The target is a putative pre-16S rRNA nuclease from Chromatiales.

Target sequence: MTEPTSGSPRSAPAPSPNEPNGQANDQANGQATGQATGHATGQATRQATYQALAFDYGEWRIGIAIGDRRLGTGRPLTTLHNRNADQIDWAAIEALTAEWQPAALVVGWPIDDAGRCYPQAAAVRRFANRLRVRSGRPVYVVDERLSSEQAAERLGRQTIARDPAQLDAMAAAVILDGFFAEDSPRPIEDVTKAEVTTNLVDAAATGRD

Starting minibinder sequence: MPKRKFPKKPKKLVKLLKKAIKKLKKKGFYMPDDFEDFAENYDPNDPNFPDQADDFFDDYFANEDELQDFLRTILARAR

Predicted starting complex, target first:
Amino acid sequence: MTEPTSGSPRSAPAPSPNEPNGQANDQANGQATGQATGHATGQATRQATYQALAFDYGEWRIGIAIGDRRLGTGRPLTTLHNRNADQIDWAAIEALTAEWQPAALVVGWPIDDAGRCYPQAAAVRRFANRLRVRSGRPVYVVDERLSSEQAAERLGRQTIARDPAQLDAMAAAVILDGFFAEDSPRPIEDVTKAEVTTNLVDAAATGRD
Amino acid sequence: MPKRKFPKKPKKLVKLLKKAIKKLKKKGFYMPDDFEDFAENYDPNDPNFPDQADDFFDDYFANEDELQDFLRTILARAR
């Protein structure tokens, strides 16, 4: 991404015409959230326009990272531990969104080279939809094919063996790096249920995952 | 249908959702477009409606209690 996600442009941000609210993702969500929250402090919320949180969603763990589009990179924040999709610590996620006031939320998207969905994509889509409803913020999906490999390279085998959860948070940081590099990130609203139930990876087709 | 989570009372649930949408829109508060689209396309006479509602709400909520908590929250925001 060569252009920053500026708080100035209301109608022309990098997000594609598939943006969830039709206009600038950071502006629409940040403006509404800031004005609604503060009522007299809308100026303060514009300063969070460039921040994004990224999520590496898994059945047992959710890696989370924070980043600033002006810096073009993310850093790991934490990993949440779930029992299953219905036991997500939404209070922790909501506390992070309240603390960081991100203009965008980003979720790693589990597809192969042909754009076919791995089996977990349905759960990831559901998580991203729940994230959108609960946060009231734009949510994007970003291809995560190499995020675990790159995260492992950054952490090293010894760190991963001691604390495997650090890999999840670092993978979220890699996902966020990819989001900042993307010119037209895909809004979650564009991902249909049919896509995640019918456009699936053949079990023998890839070998990569 | 071994795992239908929603809704036990679909007509009542859709009425409550439509009411919440109307109140929030009148006050200028956010409501996701896909919730509005679902509420506008409601057909109580469609024999498939219980499955359609279950499929739709499963994208957003773990169970009916979460859906009711969400509706309660947005109605309280609308005052």
């Amino acid at each position: 991404m060569t252009e920053p996600t500026s708080g100035s442009p209301r109608s022309a941000p990098a997000p594609s015409p598939n943006e969830p609210n039709g206009q600038a993702n950071d502006q629409a969500n940040g403006q509404a959230t800031g004005q609604a929250t503060g009522h007299a402090t809308g100026q303060a919320t514009r300063q969070a326009t460039y921040q994004a949180l990224a999520f590496d969603y898994g059945e047992w763990r959710i890696g989370i990272a924070i980043g600033d589009r002006r810096l073009g990179t993310g850093r790991p924040l934490t990993t949440l531990h779930n029992r299953n999709a219905d036991q997500i610590d939404w209070a922790a996620i909501e506390a992070l969104t309240a603390e960081w006031q991100p203009a965008a939320l980003v979720v790693g998207w589990p597809i192969d080279d042909a754009g076919r969905c791995y089996p977990q994509a349905a759960a990831v889509r559901r998580f991203a939809n729940r994230l959108r409803v609960r946060s009231g913020r734009p949510v994007y999906v970003v291809d995560e094919r190499l995020s675990s490999e790159q995260a492992a390279e950054r952490l090293g085998r010894q760190t991963i063996a001691r604390d495997p959860a650090q890999l999840d948070a670092m993978a979220a940081a890699v996902i966020l790096d990819g989001f900042f590099a993307e010119d037209s990130p895909r809004p979650i609203e564009d991902v249909t249920k049919a896509e995640v139930t019918t456009n699936l990876v053949d079990a023998a087709a890839t070998g990569r995952d | 249908m071994p795992k239908r989570k929603f809704p036990k009372k679909p007509k009542k649930l859709v009425k409550l959702l439509k009411k919440a949408i109307k109140k929030l829109k009148k006050k200028g508060f956010y409501m996701p477009d896909d919730f509005e689209d679902f509420a506008e396309n409601y057909d109580p006479n469609d024999p498939n409606f219980p499955d359609q509602a279950d499929d739709f709400f499963d994208d957003y909520f773990a169970n009916e209690d979460e859906l009711q908590d969400f509706l309660r929250t947005i109605l309280a925001r609308a005052r």

All structures and binding outcomes here are computed predictions, not measurements.

## Variant 1: P32→F

The binder's P32 sits in a loop and rests against target R132. The P32→F variant is predicted to bind far better, and it becomes the baseline. The binder shifts: F32 lies against target V133, while neighboring M31 gains a backbone hydrogen bond to target R132 and contacts with G136 and R137. Binder Y30 leaves G136. The larger ring probably covers the hydrophobic valine in a way proline cannot.

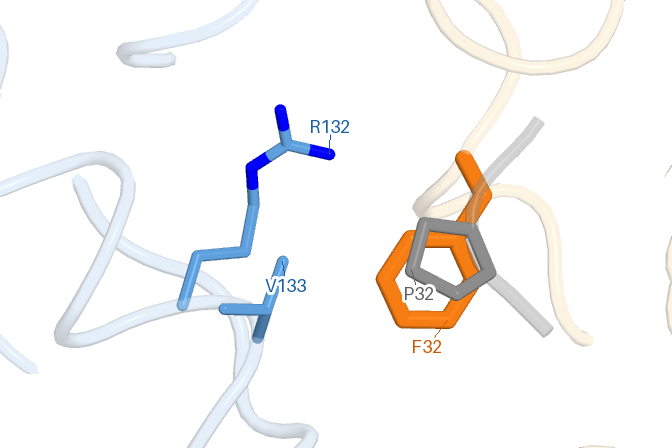
P32→F beside target R132 and V133, with the old side chain gray, the new one orange and target residues blue. In every panel, a dashed line is a polar contact in that particular model; the text follows the consensus of the predictions, so the two can differ.

## Variant 2: F32→P/D54→A/A62→V/Q68→E

Binder F32 touches target V133, loop residue A62 grazes target R126 and R130, and helical D54 and Q68 have no steady partners. This combination is likely a major setback. No reliable bound arrangement emerges. Losing the phenylalanine is a plausible cause, though the other mutations may contribute.

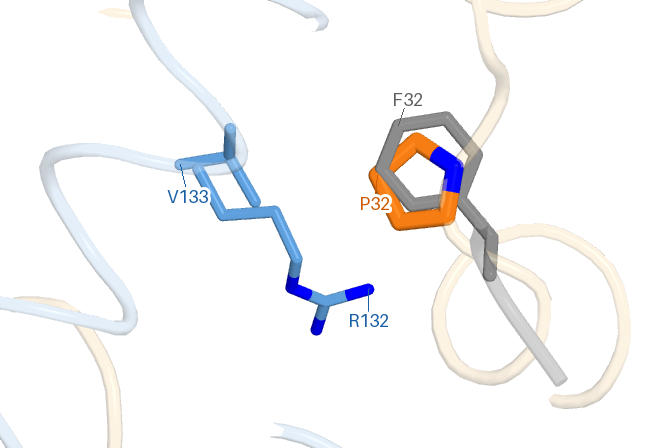
F32→P beside target R132 and V133.

## Variant 3: F70→Y

F70, in the binder's fourth helix, also leans on target V133. In the prediction, F70→Y looks like a worse binder than the baseline. Y70 still reaches V133, but the binder moves: its F32 gains target R132, while its M31 loses R132, G136 and R137. Accommodating the added hydroxyl may cost the loop its hold.

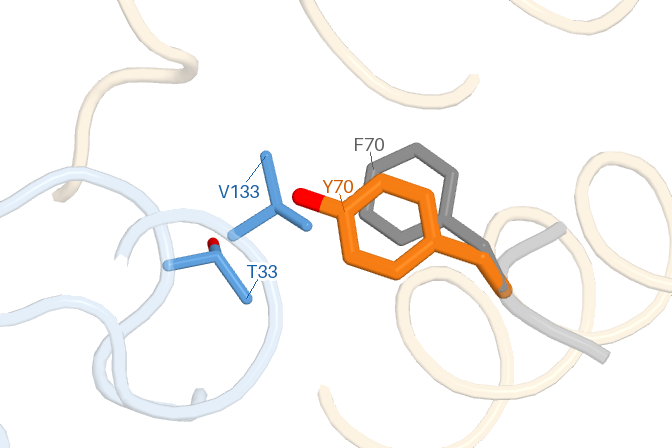
F70→Y near target T33 and V133, with the old binder laid onto the new pose.

## Variant 4: D58→G

D58, in the binder's third helix, holds target R126 through a salt bridge and a backbone hydrogen bond. With D58→G, predicted binding is far weaker than the baseline's. Glycine keeps the backbone bond but has no charge to offer. Binder F61 also loses its backbone bond to R126, and binder E66 its salt bridge to target R134. The missing carboxylate and a more flexible helix could both be responsible.

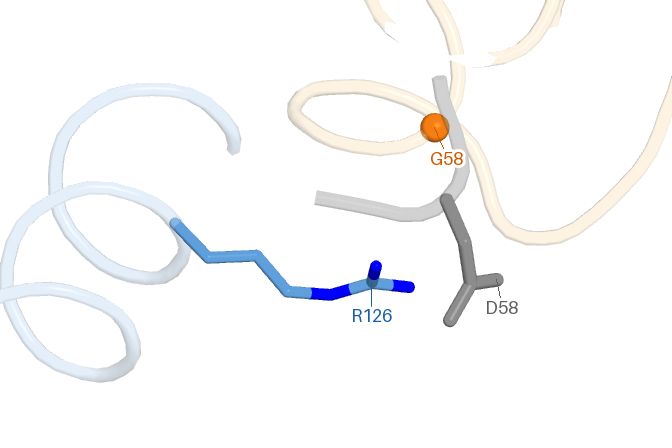
D58→G beside target R126.

## Variant 5: A20→V/F32→P/D34→E/F70→Y

Binder A20, in the first helix, has no steady target contact. D34, in the second, pairs with target R132, and F32 and F70 touch target V133. Judged against the baseline, these mutations diminish predicted binding. E34 and Y70 preserve their predecessors' contacts, but P32 only brushes R132 and V133. Binder Y30 gains a hydrogen bond to R132, while binder M31 loses target R132, G136 and R137. A looser loop may explain the result, but no single mutation can be blamed.

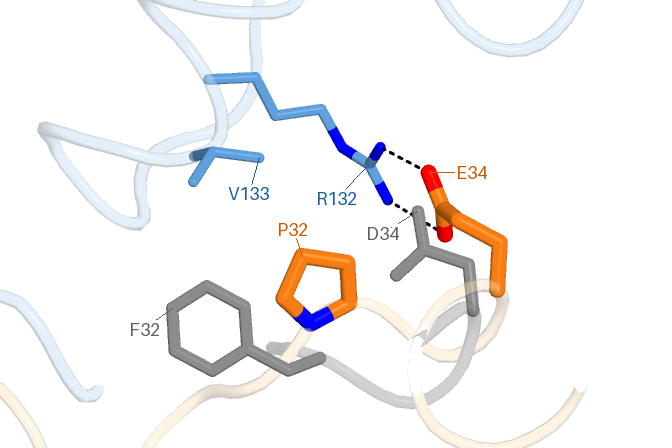
D34→E/F32→P near target R132 and V133, with the old binder laid onto the new pose.

## Variant 6: D55→E

D55, in the binder's third helix, makes a backbone hydrogen bond and a salt bridge with target K193. For the D55→E variant, modelled binding is worse. E55 scarcely reaches K193, and binder F61 slips off target V133. The charge is unchanged, so the extra methylene probably spoils the geometry.

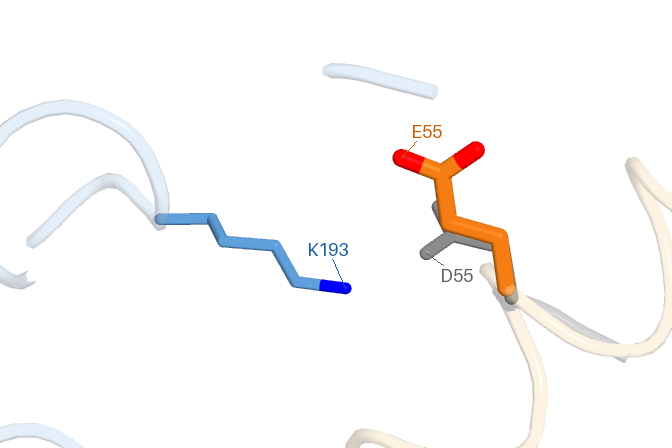
D55→E near target K193, with the old binder laid onto the new pose.

## Variant 7: P7→A/M31→L/D33→S/A62→E

Binder P7, in a loop, and D33, in the second helix, lack steady partners. M31 bonds through the backbone to target R132 and lies against target G136, R137 and P138, while A62 skims target R126 and R130. The set is likely an improvement, and all four mutations enter the baseline.

L31 keeps methionine's contacts, S33 lightly touches target E189, and A7 still has no partner. E62 forms salt bridges with R126 and R130. An acid between two arginines is an appealing explanation, although no variant tests it alone.

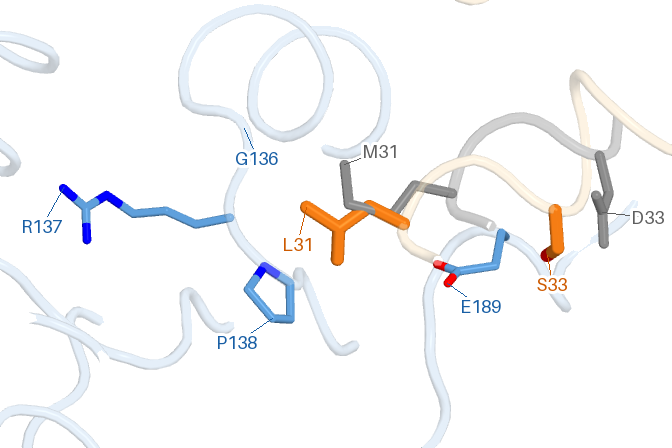
M31→L/D33→S near target G136, R137, P138 and E189.

## Variant 8: D54→G

D54 lies in the binder's third helix with no lasting target contact. The modelled D54→G variant looks like a worse binder than the baseline. G54 has no partner either, but the binder shifts. Its F35 leaves target V133, while its F32 gains target R132 and its D55 a backbone bond to target K193. Direct contacts do not explain the loss; glycine may loosen a helix that carries several interface residues.

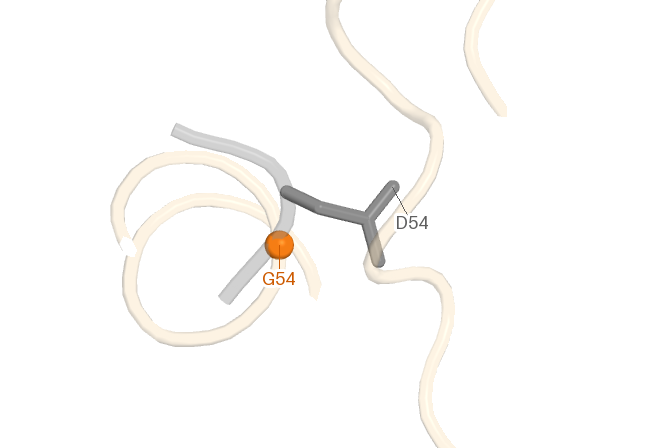
D54→G, with the old binder laid onto the new pose and no target residue close enough to draw.

## Variant 9: F32→L/D55→L/F70→Y/R77→A

Binder F32 and F70 rest on target V133. D55 now only grazes target K193, as fourth-helix R77 does target G136. This variant is predicted to bind far more weakly than the baseline. Y70 and L55 keep their predecessors' contacts, and A77 has none. L32 merely brushes target R132, binder F35 loses V133, and binder L31 loses target G136 and R137. Poorer coverage of V133 may matter most, but the four effects cannot be separated.

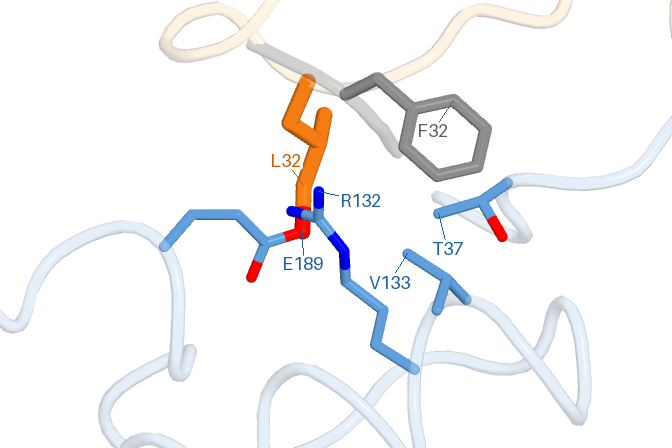
F32→L near target T37, R132, V133 and E189.

## Variant 10: D34→N

Binder D34 forms a salt bridge with target R132 and sits against target E189. Relative to the baseline, D34→N reduces computed binding. N34 stays beside E189, but a neutral amide cannot form the salt bridge. Binder L31 also loses target R132, G136 and R137, although binder D55 gains a backbone bond to target K193. Since the side chain's size hardly changes, charge is probably what counts.

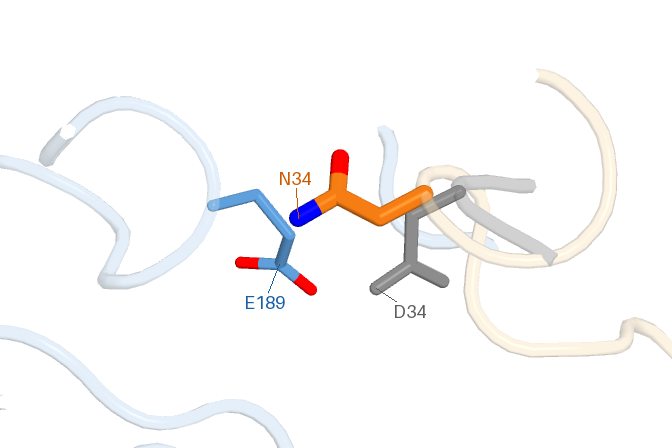
D34→N near target E189, with the old binder laid onto the new pose.

## Variant 11: L31→R

The binder's loop residue L31 has a backbone bond to target R132 and nestles against target G136, R137 and P138. The L31→R variant is expected to bind about as well, so the baseline keeps leucine. R31 retains the backbone bond and trades the other contacts for a salt bridge with target E189. Binder D55 gains a backbone bond to target K193, and binder K5 moves away from the like-charged target R126. However, binder F32 and F35 leave target V133, so gains and losses may cancel.

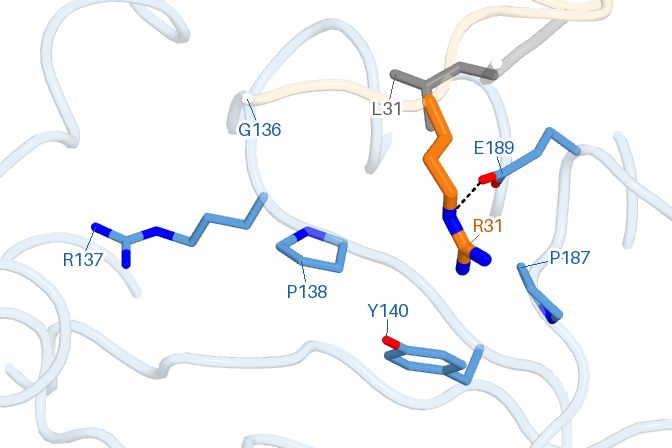
L31→R near target G136, R137, P138, Y140, P187 and E189.

## Variant 12: F32→L/D58→L/D59→A/E66→D

Binder F32 contacts target V133, and the three acids form salt bridges to the target: D58 with R126, D59 with R125 and K193, and E66 with R130 and R134. These mutations are likely a large setback. The prediction cannot place the binder with confidence. Removing two charges, shortening a third acid and losing a ring probably leaves too little to match this basic surface.

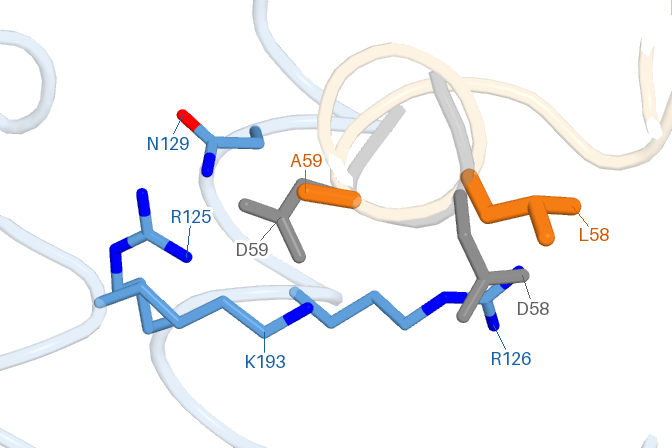
D59→A/D58→L near target R125, R126, N129 and K193, with the variant laid onto the earlier pose.

## Variant 13: F32→I/Y60→F/F61→P/F70→Y

All four binder aromatics touch target V133. Third-helix Y60 also meets target N129, and loop residue F61 makes a backbone bond to target R126. As modelled, this variant looks like a far worse binder than the baseline. It settles into no dependable pose. Two rings are gone and proline restricts the backbone, either of which could disrupt the fit, but individual effects are unresolved.

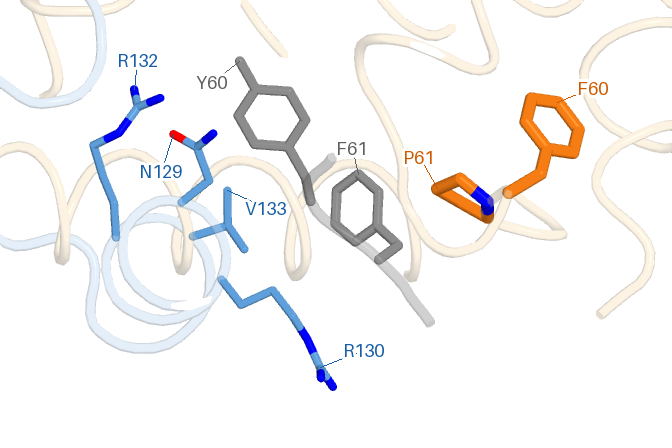
Y60→F/F61→P near target N129, R130, R132 and V133, with the variant laid onto the earlier pose.

## Variant 14: F70→Y

Binder F70 still rests on target V133, now in a baseline carrying variant 7's mutations. With F70→Y, the binder is predicted to bind more strongly, and it becomes the baseline. Y70 keeps V133 as the pose shifts. Binder Y30 gains target P187 and E189, F32 gains target R132, and K5 moves clear of target R126, while L31 gives up target R132 and G136.

The same mutation was unfavorable in variant 3. Its benefit therefore seems to depend on how the surrounding sequence lets the binder resettle.

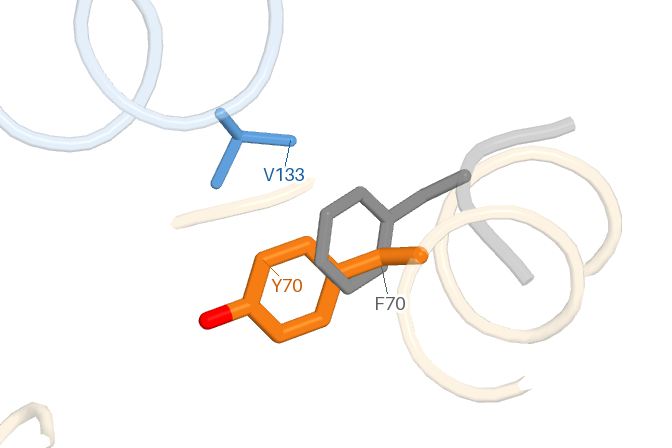
F70→Y beside target V133.

## Variant 15: E66→W

E66, in the binder's fourth helix, touches target V133 and forms a salt bridge with target R134. Against the baseline, E66→W greatly diminishes predicted binding. W66 lies against both residues but cannot pair with the arginine's charge, and binder Y30 loses target P187. Bulk appears to be a poor substitute for the salt bridge.

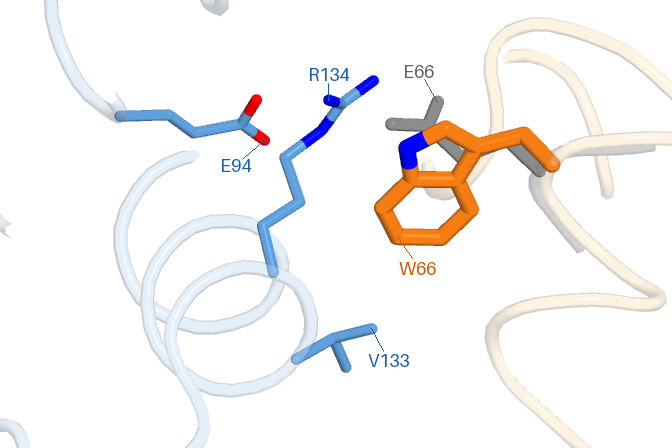
E66→W near target E94, V133 and R134, with the old binder laid onto the new pose.

## What this target wants

The best design is variant 14, which carries P7→A/M31→L/P32→F/D33→S/A62→E/F70→Y. It has a confidently modelled interface and is predicted to bind far better than the start.

Final sequence: MPKRKFAKKPKKLVKLLKKAIKKLKKKGFYLFSDFEDFAENYDPNDPNFPDQADDFFDDYFENEDELQDYLRTILARAR

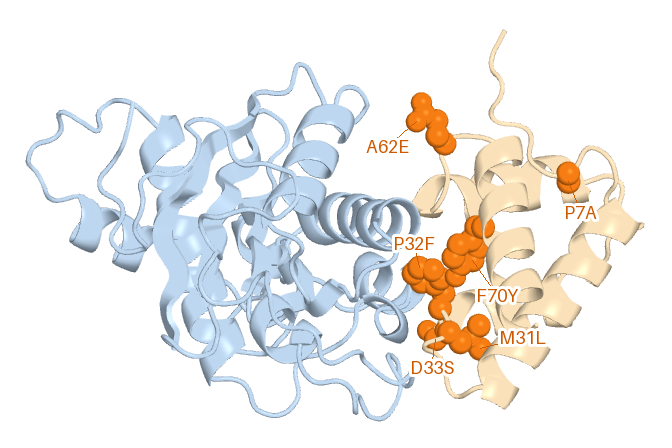
The final complex, with the target pale blue, the binder pale orange and side chains that differ from the start as orange spheres.

The predictions favor aromatic rings around target V133, surrounded by acids that meet the target's positive charges. Binder F32, F61 and Y70 cover the valine, with the clearest evidence for phenylalanine at 32; tyrosine at 70 helps only in some backgrounds. In the final model, binder D34 pairs with target R125, D58 with R126 and R130, D59 with R125 and K193, and both E62 and E66 with R134. Binder Y60 adds a hydrogen bond to target R125, while Y30 and S33 engage target E189. Position 31 appears more tolerant.

The predictions disfavor removing the acids at binder positions 34, 58 and 66, lengthening D55, or putting glycine at 54 or 58 in the third helix. Every combination that replaces F32 also fares worse, so they favor keeping that ring.